Biochemist: The target is an HMA domain-containing protein from carrot, Daucus carota subsp. sativus: MLALYFNFVFTVLISSDSAQKIELKVNMKCQKCRTEVLKAVTKVPGVDHVSANVENEVVTIIGDVDPVLVTSKVRKAGKRAEIIGVGPARREN

The starting nanobody, numbered sequentially, is: QVQLQESGGGLVQAGGSLRLSCAVSGITVSNVDVYWYRQAPGKQRELVAIILPDGTTLYADSAKGRFTISRDNTKNTVYLQMDNLKPEDTAVYYCNALRGSTIYWGQGTQVTVSS

This is the structural model for those sequences.
Amino acid sequence: MLALYFNFVFTVLISSDSAQKIELKVNMKCQKCRTEVLKAVTKVPGVDHVSANVENEVVTIIGDVDPVLVTSKVRKAGKRAEIIGVGPARREN
Amino acid sequence: QVQLQESGGGLVQAGGSLRLSCAVSGITVSNVDVYWYRQAPGKQRELVAIILPDGTTLYADSAKGRFTISRDNTKNTVYLQMDNLKPEDTAVYYCNALRGSTIYWGQGTQVTVSS
């Protein structure tokens, strides 16, 4: 029992910083709309970065966050939002 | 290679001011969103401020009215001016930027505010 604890405790404590990249398609045609989306998404716990591109209407979220929760927050801000991608993100430095 | 390096942290008394710098290489700062985050011991990282390529700034509620984010494109550096500092502002402050699917963080700079 105790020896098993030592091994697993030493090994298991490291699973942090598994950031996701979430891409949303969001109807935002203007810079004010972009700002509204940024405000809504950055309030979600675990968000590390949000990039909103008005030209292709894509919002990219990096963080340890629930994709459904962040999509919901954008919709509550009055935007149409769809998840178009979820995958791993890289962290450097 | 992309690198971000924070500086300007230190020990300051409550009510004082500090200016943090985020010096960036490998990315032009006027082309990316730059974020300031902070993390106190035992707490989650929390957003402080954002500056967008067009110069638009956004602030967390805890920072509004006291902190100012700015950018100097000739030095490729983003600043966080922190005024009227409080002990609860004590944290390691980080900047980050995103390029593609890679988030780049600095190493952080310690800010300690004594009462």

Structural biologist: All structures and effects of edits here are inferred from computer predictions, not measured.

Biochemist: With L to A at position 98 in CDR3, does the nanobody bind more tightly than the starting sequence?

Structural biologist: No, less tightly, by prediction. Leucine lies against the target's H49 and I62, while alanine reaches only H49. Nearby, the binder's S101 loses its hydrogen bonds to the target's K21 and R90, so the loop may be less well seated. We keep leucine.

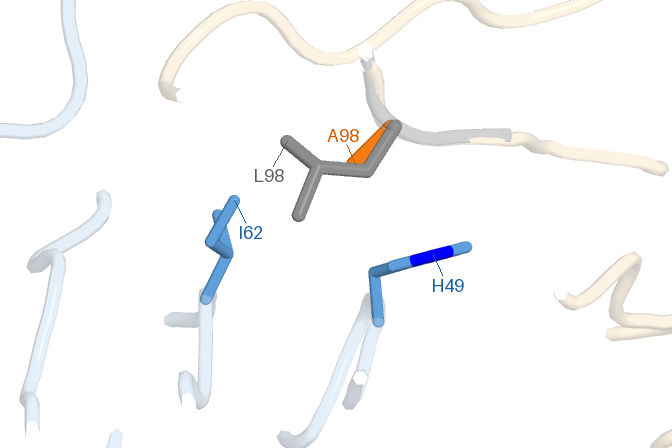
L to A at position 98 by the target's H49 and I62, with the old binder overlaid on the new pose (old side chain gray, new orange, target blue). Here and below, any dashes link polar atoms that lie close in one sampled model; a bond that most other predictions lack is treated as absent in the text.

Biochemist: Tell me what T to H at position 102 does to affinity.

Structural biologist: It lowers predicted affinity sharply. This CDR3 threonine rests against the target's R90 and E92. Its branched shape may suit an extended backbone there, but the histidine design yields no reliable complex, so the cause is uncertain.

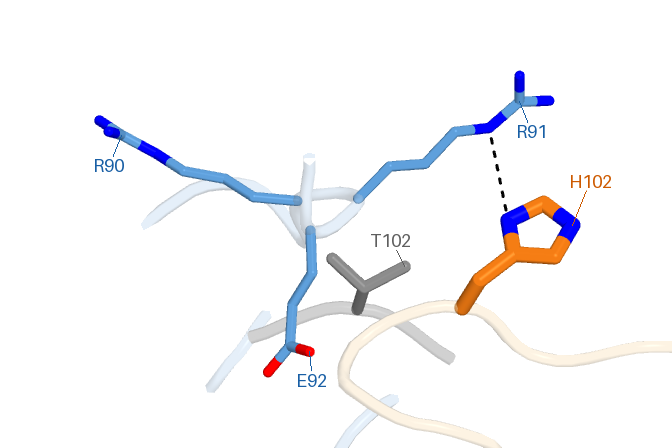
T to H at position 102, with the target's R90, R91 and E92.

Biochemist: After Y to G at position 35 in CDR1, how well does it bind?

Structural biologist: Probably far less well. Tyrosine covers the target's T42, H49 and V50 and hydrogen-bonds to the V50 backbone. Glycine gives no dependable pose, plausibly because it leaves a hollow and makes the strand more flexible.

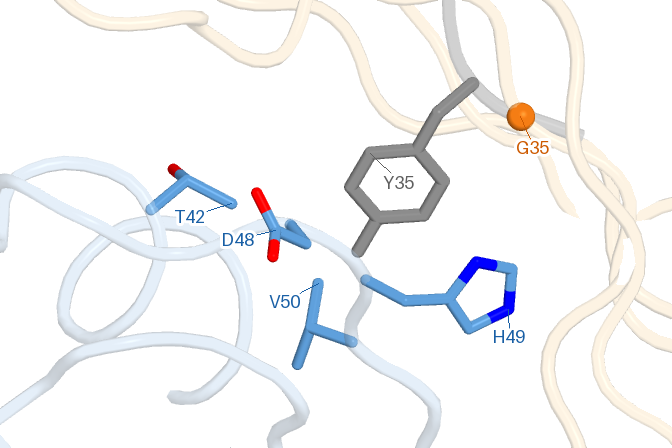
Y to G at position 35, with the target's T42, D48, H49 and V50.

Biochemist: Would Y to L at that position make the binder better?

Structural biologist: Probably yes, by a wide margin. Leucine keeps only the contact with the target's H49, but the binder's D33 now meets the target's S51, and its T56 hydrogen-bonds to R34. I infer that a medium-sized hydrophobic side chain fills the space while letting its neighbours settle. This becomes the parent sequence.

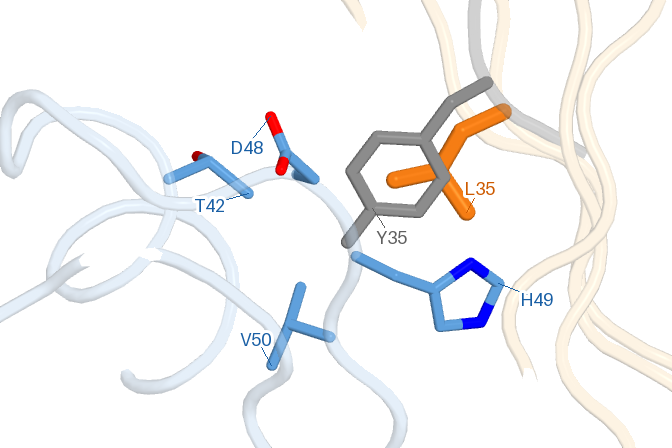
Y to L at position 35, with the target's T42, D48, H49 and V50.

Biochemist: Tighter or looser binding after I to Y at position 103 in CDR3?

Structural biologist: Much looser, as modelled. Isoleucine nestles among the target's D48, H49, I62 and R91. Tyrosine reaches further residues and hydrogen-bonds to D48, but the binder's N96 and S101 lose hydrogen bonds to the target's D48 backbone and K21. The ring seems to gain contacts at its neighbours' expense.

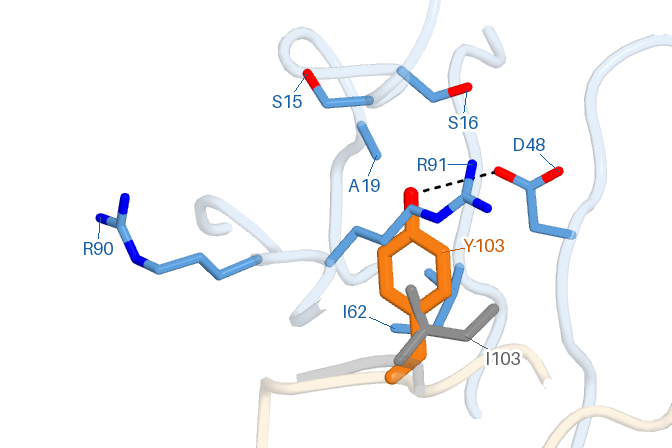
I to Y at position 103, with target residues including A19, D48, I62 and R91.

Biochemist: Does I to E at position 103 bind more tightly than the parent sequence?

Structural biologist: No, it is predicted to bind far less tightly, with no trustworthy pose. Glutamate would put a negative charge beside the target's acidic D48 and hydrophobic I62, a likely mismatch. Isoleucine stays.

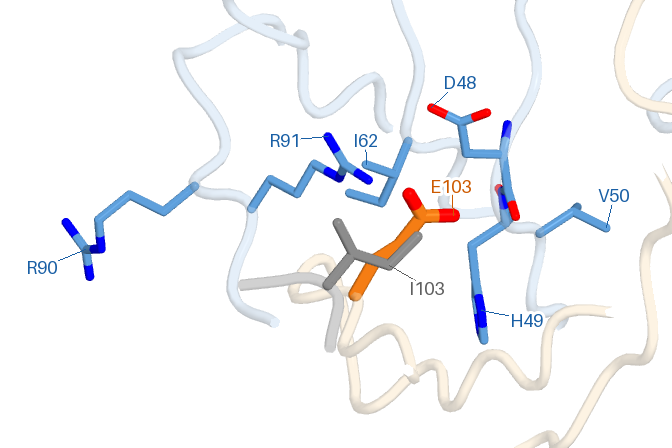
I to E at position 103, overlaid on the earlier pose near the target's D48, I62 and R91.

Biochemist: What do L to A at position 98 and I to V at position 103 together do to affinity?

Structural biologist: They raise predicted affinity, and both enter the parent sequence. Alanine gives up the target's I62, and valine gives up H49 while keeping D48, I62, R91 and the backbone bonds to R90 and E92. The binder's D61 also gains a salt bridge to the target's K39. Alanine alone hurt the starting sequence, but position 35 has changed since, so I can't apportion the credit.

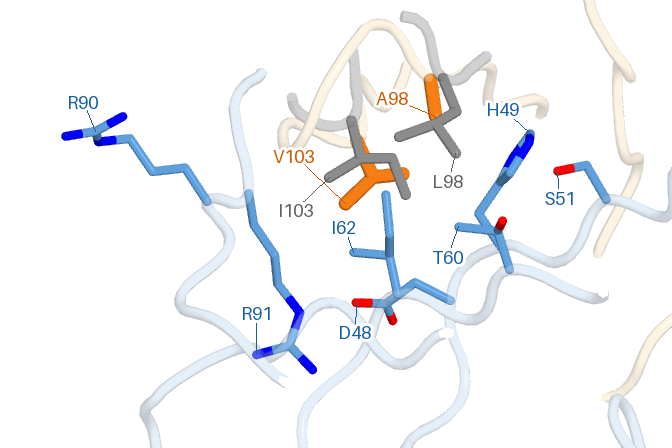
L to A at position 98 and I to V at position 103, with target residues including D48, H49, I62 and R91.

Biochemist: How well does it bind after D to Y at position 33 in CDR1?

Structural biologist: Probably better than before. Aspartate touches only the target's S51. Tyrosine extends over L38 and V50 as well and hydrogen-bonds to the A52 backbone. A ring with a polar tip appears to suit this hydrophobic patch with exposed backbone, and we carry it forward.

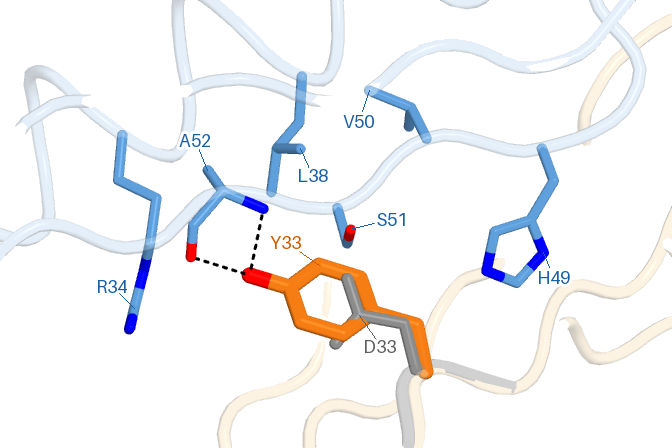
D to Y at position 33, with target residues including L38, V50, S51 and A52.

Biochemist: Would L to W at position 35, with A to V at position 97, improve it?

Structural biologist: Probably not; it looks worse. Tryptophan spreads beyond the target's H49 to T42, V47, D48 and V50, but the binder's L58 loses the target's T35 and K39, and its D61 loses the salt bridge. Position 97 only grazes H49 either way. The ring may shift the docking, though valine could contribute. Neither is kept.

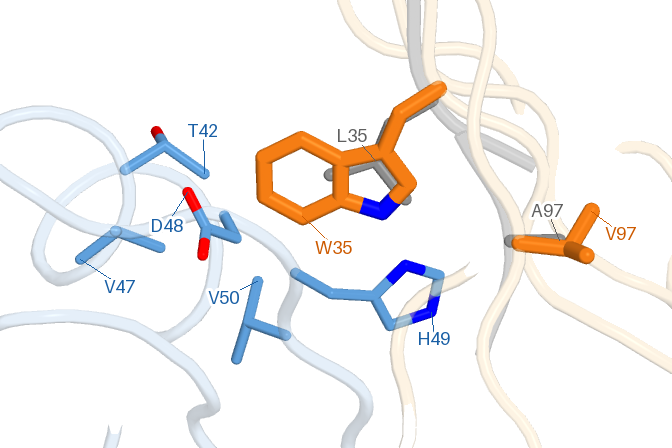
L to W at position 35 and A to V at position 97, with the target's T42, V47, D48, H49 and V50.

Biochemist: Tighter or looser after G to L at position 100 in CDR3?

Structural biologist: Neither, really, in the prediction. This position hydrogen-bonds to the target's K21 through its backbone, which leucine does equally well without adding contacts. Glycine stays.

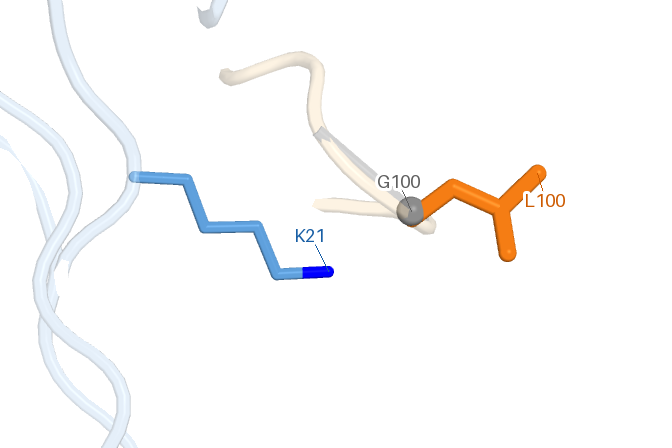
G to L at position 100, with the target's K21.

Biochemist: Does S to Y at position 101 make it bind more tightly than the parent sequence?

Structural biologist: No, about as tightly, by prediction. The backbone bond to the target's R90 persists, and the ring leans on K21 to no evident benefit. We keep serine.

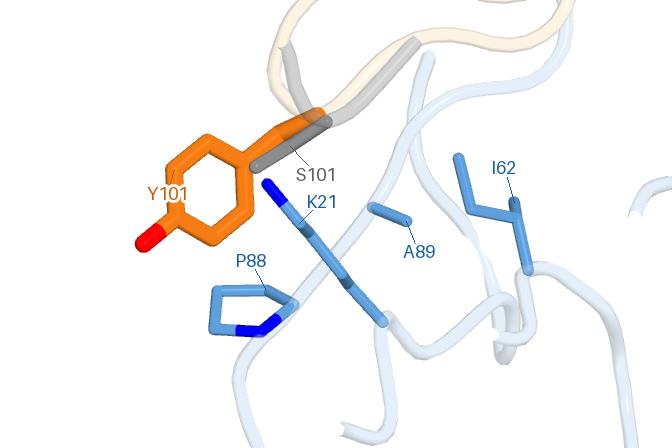
S to Y at position 101, with the target's K21, I62, P88 and A89.

Biochemist: Tell me what Y to D at position 33 plus A to E at position 98 does to affinity.

Structural biologist: It lowers predicted affinity greatly, leaving no reliable pose. Aspartate removes the ring lying on the target's L38 and V50, but an earlier parent sequence docked with aspartate there. That design differs from this one only at position 98, implicating glutamate, perhaps too long and charged for the space by the target's H49.

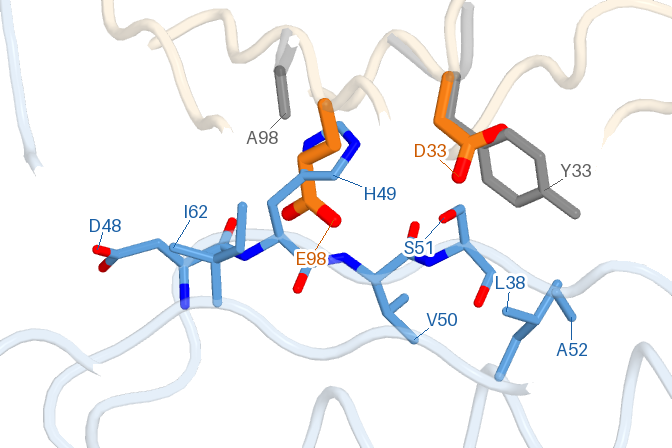
Y to D at position 33 and A to E at position 98, overlaid on the earlier pose near the target's L38, H49, V50 and I62.

Biochemist: After Y to N at position 104, at the end of CDR3, how well does it bind?

Structural biologist: Probably about as well as before. Tyrosine lies against the target's E92 and asparagine hardly reaches it, so that contact seems to matter little. The parent sequence is unchanged.

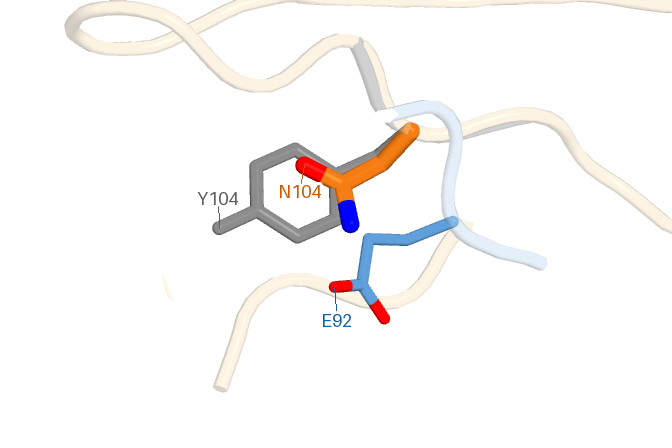
Y to N at position 104, with the target's E92.

Biochemist: Would S to T at position 101 make the binder better?

Structural biologist: Probably not; it looks unchanged. Like tyrosine, threonine adds contact with the target's K21 and preserves the bond to R90. The backbone seems to do the work here, and serine remains.

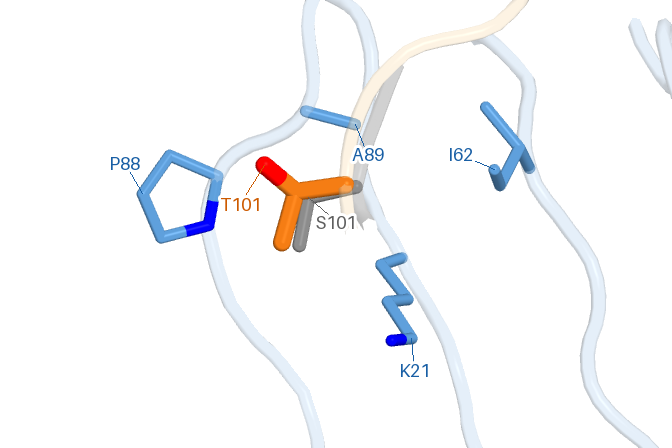
S to T at position 101, with the target's K21, I62, P88 and A89.

Biochemist: Tighter or looser after N to K at position 96 and G to D at position 100?

Structural biologist: Far looser, by prediction, with no credible pose. The asparagine, at the base of CDR3, hydrogen-bonds to the target's H49 and D48 backbone, and lysine may be too long to replace it. Aspartate might also disturb the loop near the target's K21; this design can't separate the effects.

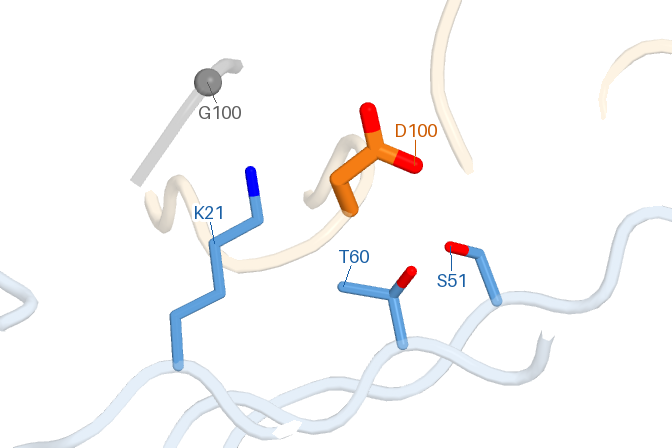
G to D at position 100, overlaid on the earlier pose near the target's K21, S51 and T60.

Biochemist: With N to V at position 96 alone, does it bind more tightly than the parent sequence?

Structural biologist: No, much less tightly, as modelled, and again without a dependable pose. Valine is close to asparagine in size, but its side chain cannot hydrogen-bond, which suggests the amide's bonds to the target's D48 and H49 matter. Asparagine stays.

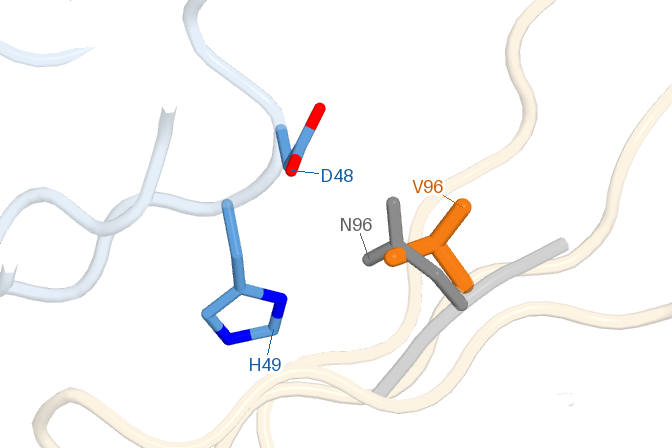
N to V at position 96, with the target's D48 and H49.

Biochemist: What does T to W at position 56 in CDR2 do to affinity?

Structural biologist: It leaves predicted affinity about unchanged. Threonine hydrogen-bonds to the target's R34, whereas tryptophan rests on Q31 and bonds to T35 on the same helix. It looks like an even trade, and we keep threonine.

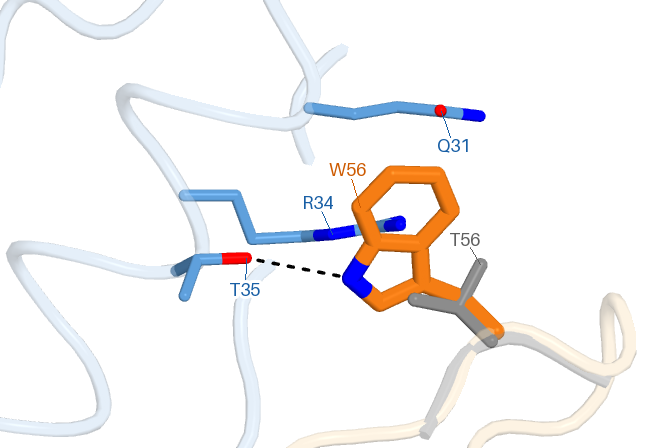
T to W at position 56, with the target's Q31, R34 and T35.

Biochemist: How well does it bind after G to W at position 100 and Y to R at position 104?

Structural biologist: Probably less well. Tryptophan retains the backbone bond to the target's K21, and arginine adds a salt bridge to E92. The contacts don't explain the decline, and neither edit can be singled out. Both are dropped.

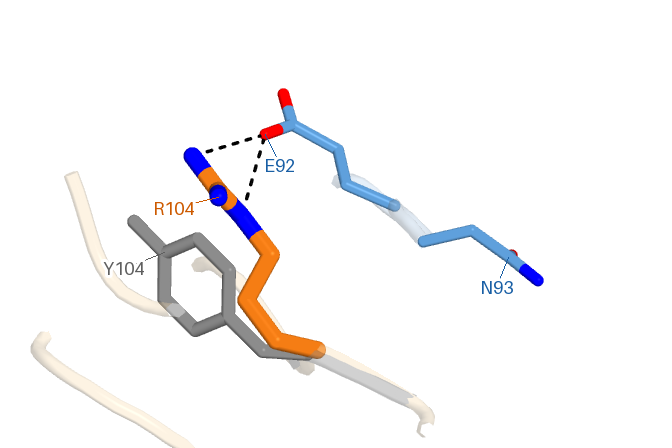
Y to R at position 104, with the target's E92 and N93.

Biochemist: Would G to Q at position 100 make the binder better?

Structural biologist: Probably not; it looks much the same. As with leucine, the backbone still bonds to the target's K21 and the side chain adds no contact, so glycine stays.

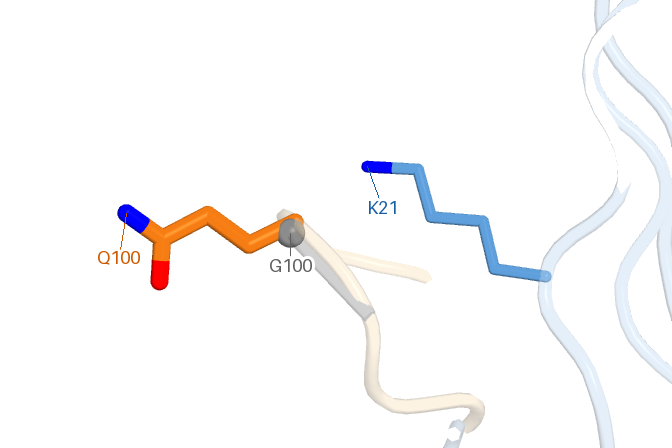
G to Q at position 100, with the target's K21.

Biochemist: Which design is best overall?

Structural biologist: The one carrying Y33, L35, A98 and V103. It has a confidently modelled interface and is predicted to bind far better than the starting nanobody: QVQLQESGGGLVQAGGSLRLSCAVSGITVSNVYVLWYRQAPGKQRELVAIILPDGTTLYADSAKGRFTISRDNTKNTVYLQMDNLKPEDTAVYYCNAARGSTVYWGQGTQVTVSS

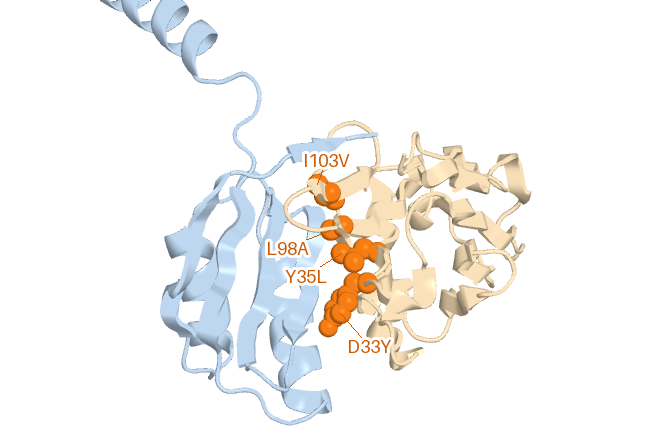
The final complex, target pale blue and binder pale orange, with side chains that differ from the start as orange spheres.

Biochemist: What does this target want from a binder?

Structural biologist: The predictions favor a close fit along the target's D48 to A52 strand. On the binder, that means tyrosine at 33, medium-sized hydrophobic leucine at 35, and asparagine's hydrogen bonds at 96. Compact alanine at 98 and valine at 103 do well as a pair. Threonine is favored at 102, within a stretch whose backbone pairs with the target's R90 and E92.

The binder's R45, D54 and D61 form modelled salt bridges with the target's D48, R34 and K39, though no edit probes them. Positions 56, 100, 101 and 104 tolerate the single edits tried.

The predictions argue against glycine or large rings at 35, replacing asparagine at 96, histidine at 102, tyrosine at 103, and glutamate at 98 or 103. Extra contacts from a bulky side chain seem to help here only when its neighbours keep theirs.